# Designing a minibinder against a Big-1 domain

The binder covers an exposed strand of its target, a Big-1 domain-containing protein from Gammaproteobacteria, along with a neighboring patch around a proline. Much of this surface consists of small side chains and accessible backbone.

Target sequence: MLVFKVLNADGSPVKKAKVTVAVTNGGTATALTDRSGFVSSPITGGSHGKVIVNGTEAYEGSLVDLDEVILTA

Starting binder, 88 residues: MSKEILKLVGKKALKYLKAFEEMSKNMEDQIMEIEYPDPKNGVTIKVTFIKTEDGEEKMSASVRFKDGSEETLSEKELMALIEEAKNQ

The binder's first strand pairs with target residues Thr28 to Leu32, while its first helix rests on target Pro42. Each step makes swaps in the parent sequence, the best design so far. All structures here are predictions, and every outcome is computed from them rather than measured.

## Step 1: A19V/Q30K/I31L/I34E

The modelled interaction gets much weaker, and no reliable pose emerges. In the parent, Gln30 and Ile31 meet target Leu32, Ile34 rests on target Ala29, and Ala19 only grazes the target. Placing a charge against nonpolar Ala29 may be costly, but the swaps cannot be separated.

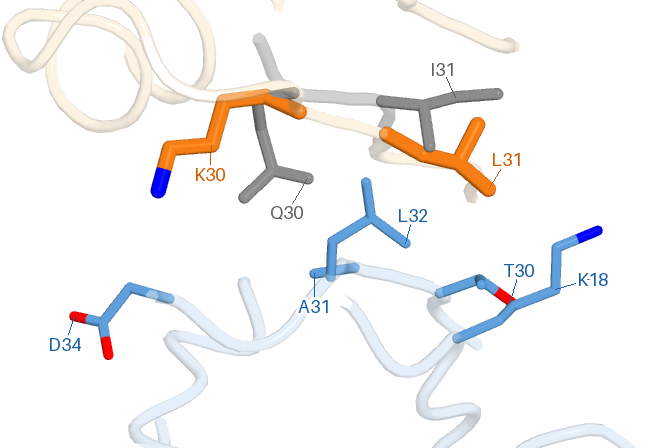
I31L and Q30K near target Thr30, Ala31 and Leu32, with old side chains gray, new ones orange and target residues blue. Only one of the repeated predictions is pictured each time, with dashes for its possible hydrogen bonds; the discussion ignores those that don't recur across predictions.

## Step 2: A19H/E33A

This pair outperforms the parent in silico and is carried forward. Where Ala19 hardly reached, histidine packs against target Met1 and Pro42 and hydrogen-bonds to target Ser40, although binder Met23 loses touch with that serine. Ala33 keeps the backbone pairing with target Thr30. The new contacts suggest that histidine, a ring with polar nitrogens, drives the gain.

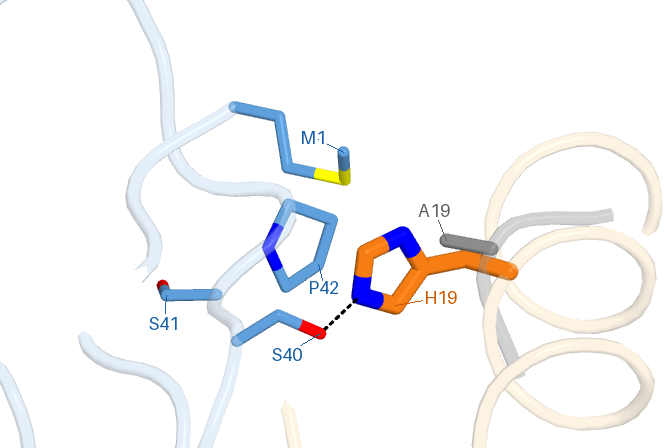
A19H beside target Met1, Ser40, Ser41 and Pro42.

## Step 3: H19F/I31L/A33G

The variant underperforms badly in silico. Phe19 packs broadly on the same patch but cannot hydrogen-bond to target Ser40. Leu31 and Gly33 preserve their predecessors' contacts, and binder Met23 regains Ser40, while Ile34 leaves target Ala29. Both the missing bond and glycine's tendency to loosen strands are plausible causes.

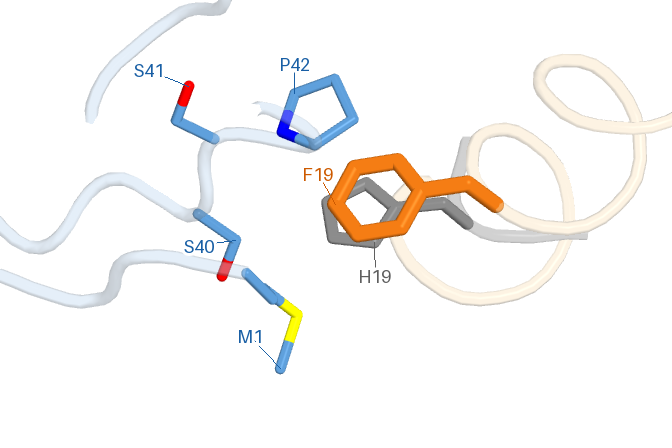
H19F beside target Met1, Ser40, Ser41 and Pro42.

## Step 4: E28D/I31M

The modelled interaction is essentially unchanged, so the parent stays. Flexible Met31 reaches target Thr30 and Ala31 as well as the Leu32 that isoleucine touched. Binder position 28, in a loop, makes no lasting contact either way. Broader contact does not guarantee a gain.

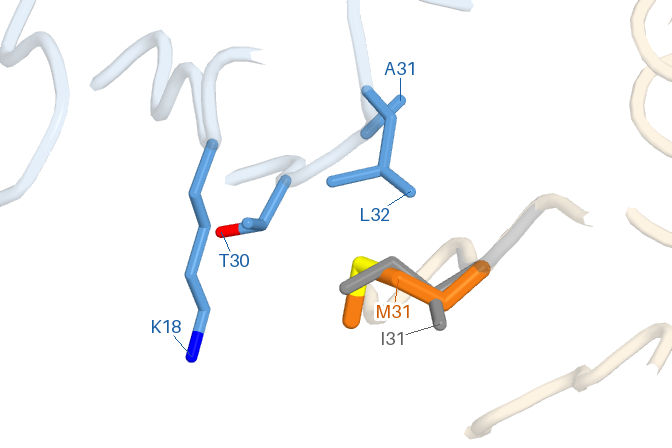
I31M near target Thr30, Ala31 and Leu32.

## Step 5: M27F/D29P

These loop swaps make the modelled interaction far weaker. Phe27 lies against target Asp34, as methionine did, but Pro29 gives up the salt bridge to target Lys16. Binder Gln30 also loses its hydrogen bond to the target Leu32 backbone, which suggests that proline distorts the entry into the strand. Extra packing of binder His19 on target Ser41 does not compensate.

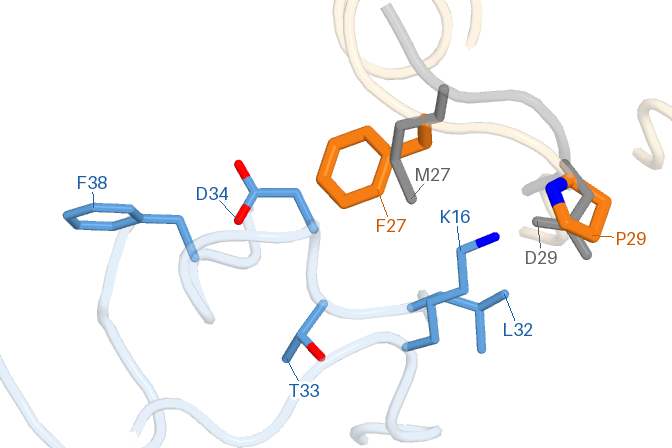
M27F and D29P near target Lys16, Leu32 and Asp34.

## Step 6: I31L/I34T/P37R

In silico, this design falls well short of the parent. Leu31 still meets target Leu32, and Thr34 still meets target Ala29, but Arg37 abandons target Gly26 and Gly27. A compact proline ring probably suits that flat glycine surface better than a long, charged chain.

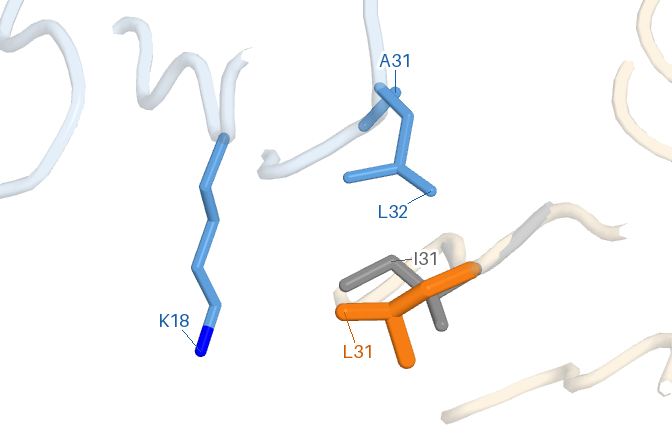
I31L near target Ala31 and Leu32.

## Step 7: Y16H/D29I/I31V

The modelled interaction weakens sharply, leaving no trustworthy pose. The swaps shrink the binder ring on target Pro42, remove the charge that paired with target Lys16, and shorten the side chain on target Leu32. Any of these could contribute.

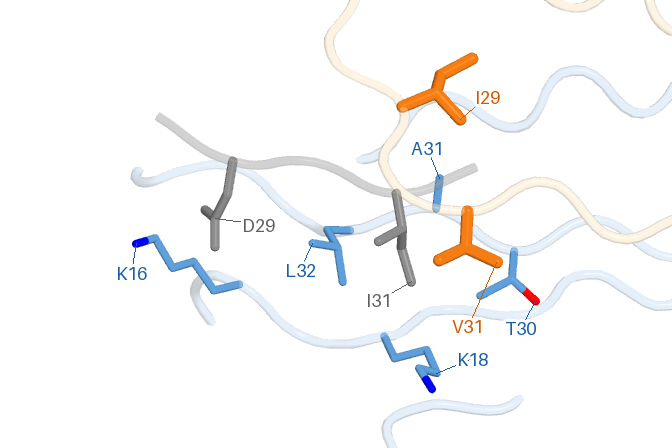
I31V and D29I near target Lys16, Ala31 and Leu32.

## Step 8: H19Q/M27K/Q30R/E35Y

This set heavily underperforms in silico and cannot be placed with confidence. It replaces His19 at target Ser40, Met27 at target Asp34, Gln30 at target Leu32, and Glu35, whose backbone paired with target Thr28. The added positive charges may sit poorly near target Lys16, though that is conjecture.

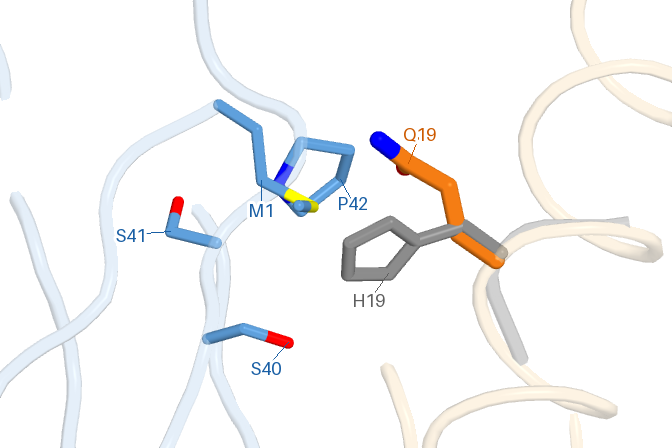
H19Q, laid onto the parent's pose, beside target Met1, Ser40 and Pro42.

## Step 9: Y16E/I34Q/P37A

A much weaker modelled interaction results, with an uncertain pose. In the parent, Tyr16, Ile34 and Pro37 cover target Pro42, Ala29 and the glycine pair, respectively. Making these side chains more polar or smaller probably strips away nonpolar packing.

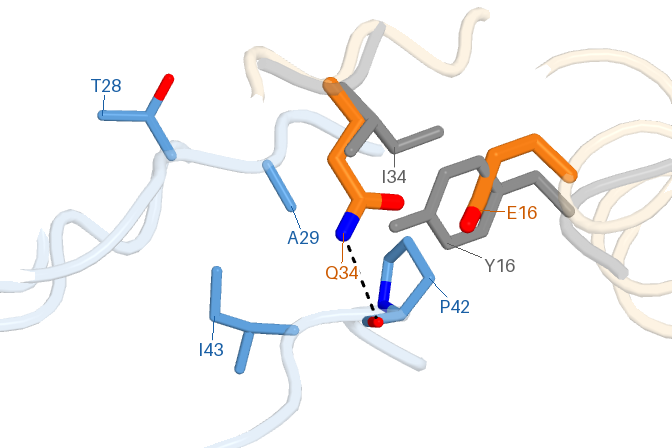
I34Q and Y16E near target Ala29 and Pro42.

## Step 10: I31F/A33L/I34Y

The parent outperforms this variant by a wide margin in silico, and no dependable pose is found. All the swaps add bulk to the binder strand opposite target Ala29, Thr30 and Leu32. Closely paired strands may lack room for it.

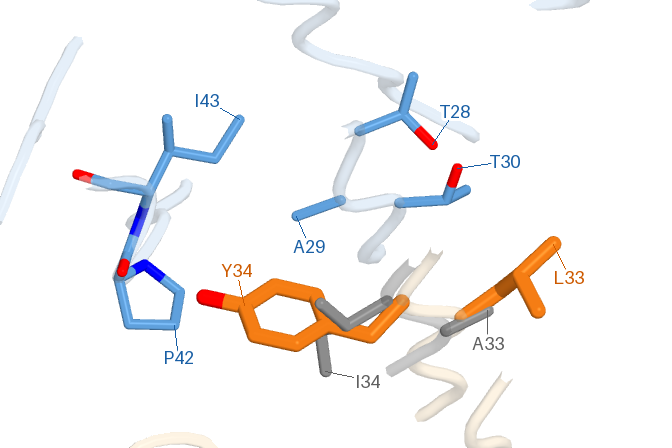
I34Y and A33L near target Ala29, Thr30 and Pro42.

## Step 11: I31M/A33E/E35T/F65Y

The modelled interaction gets stronger, and this becomes the parent sequence. Thr35 keeps the backbone pairing with target Thr28 and adds hydrogen bonds to that residue's backbone and side chain. Met31 again spreads over target Thr30 to Leu32, the restored Glu33 still pairs with Thr30, and Tyr65, like phenylalanine, has no steady target contact.

Since I31M brought no gain alongside E28D, the strand-friendly, hydroxyl-bearing threonine is the likeliest contributor, though it is not tested alone.

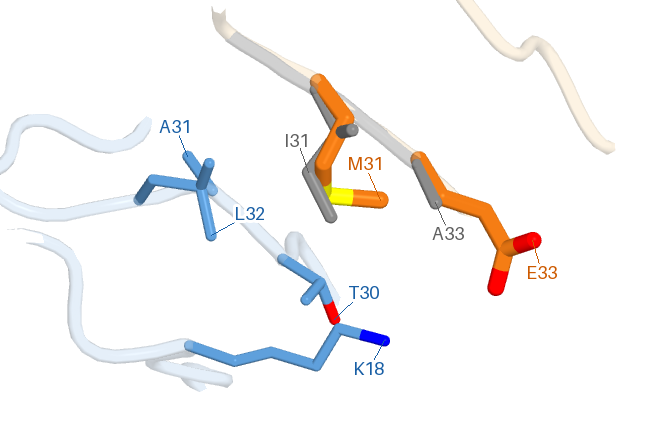
I31M and A33E near target Thr30, Ala31 and Leu32.

## Step 12: E28D/I34V/T52A

These swaps outperform the parent in silico and are kept. Asp28 drops a salt bridge that Glu28 makes with target Arg35 in the parent's model. Val34 only brushes target Thr28, Ala29 and Pro42, much as Ile34 does in that model, and binder position 52 has no steady target contact. The contacts do not explain the gain.

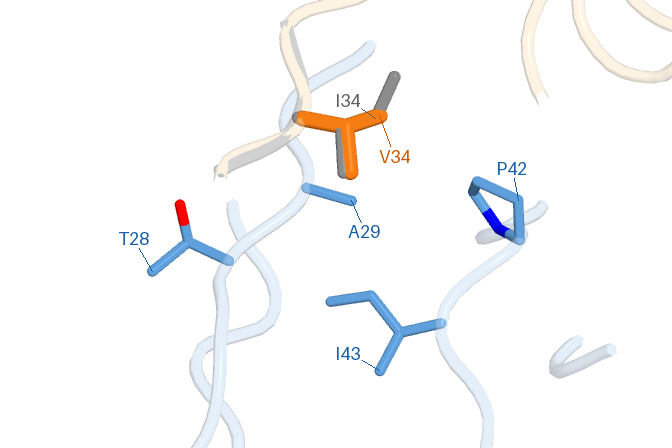
I34V near target Thr28, Ala29 and Pro42.

## Step 13: E33Q/P37M

Here the modelled interaction gets weaker. Gln33 maintains the backbone pairing with target Thr30, but Met37 touches only target Gly26, where proline also covered Gly27. Binder Thr35 loses its added bond to the target Thr28 backbone, so proline may help hold this end of the strand in place.

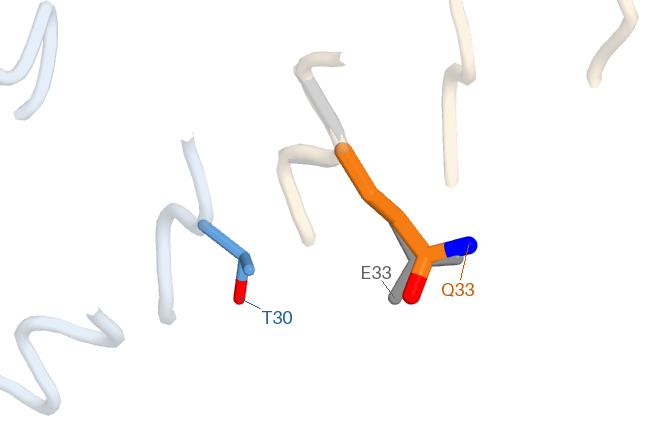
E33Q opposite target Thr30.

## Step 14: K11Q/D29E/Q30P/Y36E

The design underperforms severely in silico. Glu29 preserves the salt bridge to target Lys16, but Pro30 loses glutamine's packing and hydrogen bond at target Leu32, which binder Met27 now touches. Position 11 stays out of contact, and Glu36 just grazes target Gly27.

Farther along, binder Thr35 loses its added hydrogen bonds and Pro37 slips off target Gly27. Proline, which has no backbone NH, may be upsetting the whole strand.

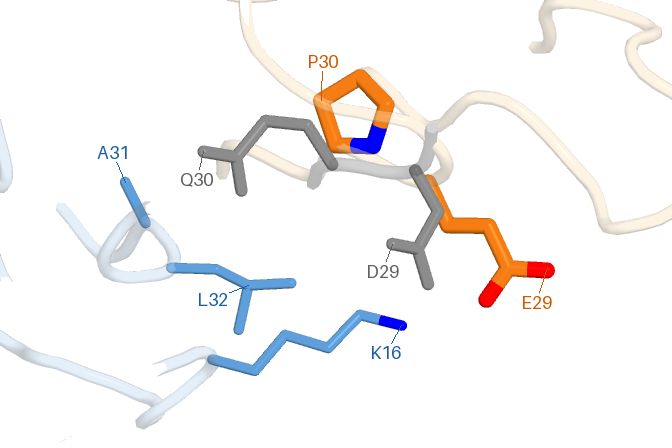
D29E and Q30P near target Lys16, Ala31 and Leu32.

## Step 15: M23F/T35I/E53S

The result is a weaker modelled interaction. Ile35 retains backbone pairing with target Thr28 but, lacking a hydroxyl, loses threonine's added bonds. Phe23 rests on target Ser40 instead of Ala31, and position 53 stays out of contact. This fits a useful role for Thr35, although the helix swap may share the cost.

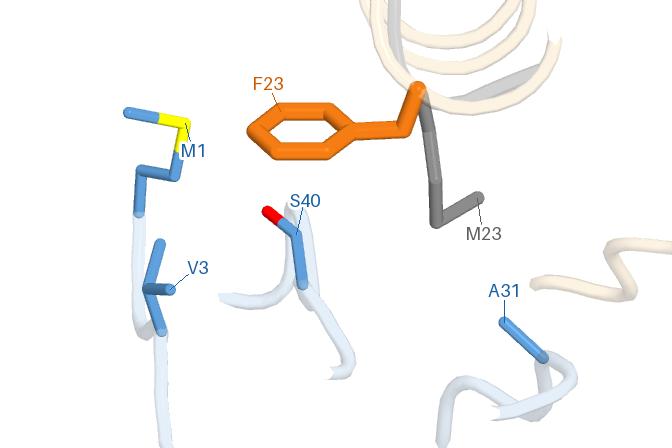
M23F near target Ala31 and Ser40.

## Step 16: Q30I/V34H

With this pair the modelled interaction is far weaker and the pose unresolved. Isoleucine replaces the glutamine that engaged target Leu32, and histidine puts a polar ring where valine sat lightly near target Ala29 and Pro42. Crowding there would fit the earlier loss with Tyr34.

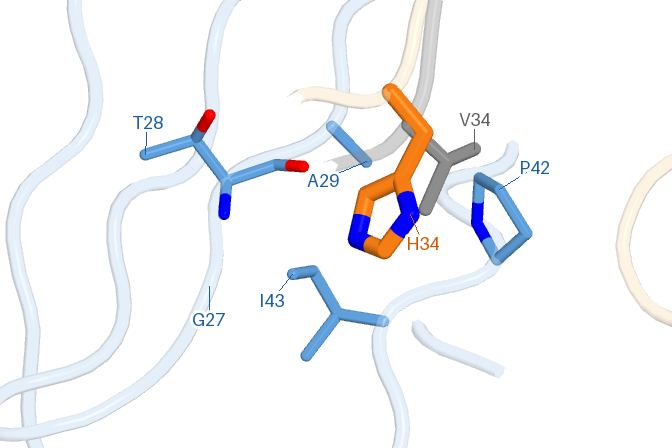
V34H near target Thr28, Ala29 and Pro42.

## Step 17: K15N/Y16F/M32Q/E33L

This combination greatly underperforms in silico, giving no credible pose. In the parent, Tyr16 and Met32 pack on target Pro42, Lys15 skims it, and Glu33 pairs with target Thr30. A polar glutamine may spoil the cover over Pro42, but no swap can be singled out.

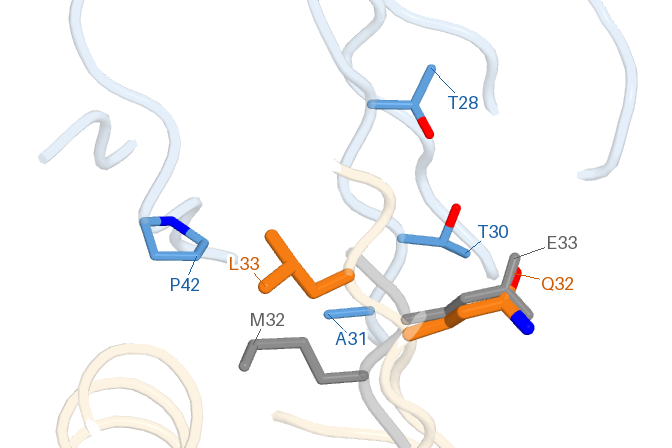
M32Q and E33L, laid onto the parent's pose, near target Thr30 and Pro42.

## The resulting design

The best design comes from step 12 and carries A19H/E28D/I31M/I34V/E35T/T52A/F65Y. It far outperforms the start in silico, with a confidently predicted interface.

Final sequence: MSKEILKLVGKKALKYLKHFEEMSKNMDDQMMEVTYPDPKNGVTIKVTFIKAEDGEEKMSASVRYKDGSEETLSEKELMALIEEAKNQ

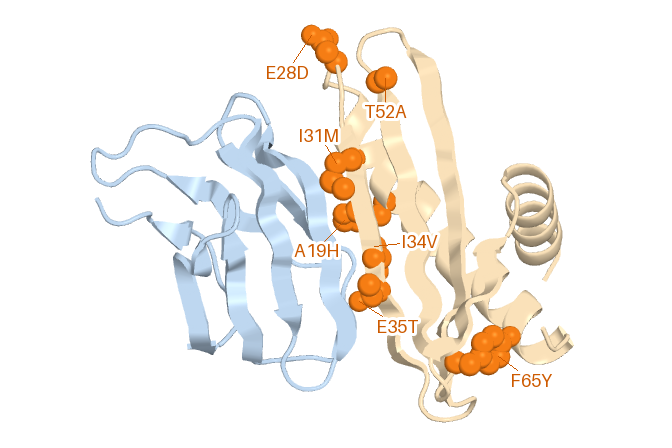
The final complex, with the target pale blue, the binder pale orange and side chains that differ from the start as orange spheres.

## What this target wants

The predictions favor a binder strand that pairs closely with the target's exposed backbone. Along it, they favor Gln30 and Met31 at target Leu32, backbone pairing from position 33 to target Thr30, a small nonpolar residue at 34, a hydroxyl-bearing Thr35 at target Thr28, and Pro37 against the glycines. In the preceding loop, Met27 rests on target Asp34 and an acidic residue at 29 meets target Lys16.

They also favor covering target Pro42 with Tyr16, Met32 and His19, whose polar ring bonds to target Ser40, while Met23 rests on target Ala31.

The changes to avoid, judging from the weaker models, are proline at 29 or 30, leucine at 31, polar or bulky residues at 34, and replacement of Tyr16, His19 or Pro37. Because swaps always come in groups, each of these preferences remains an inference.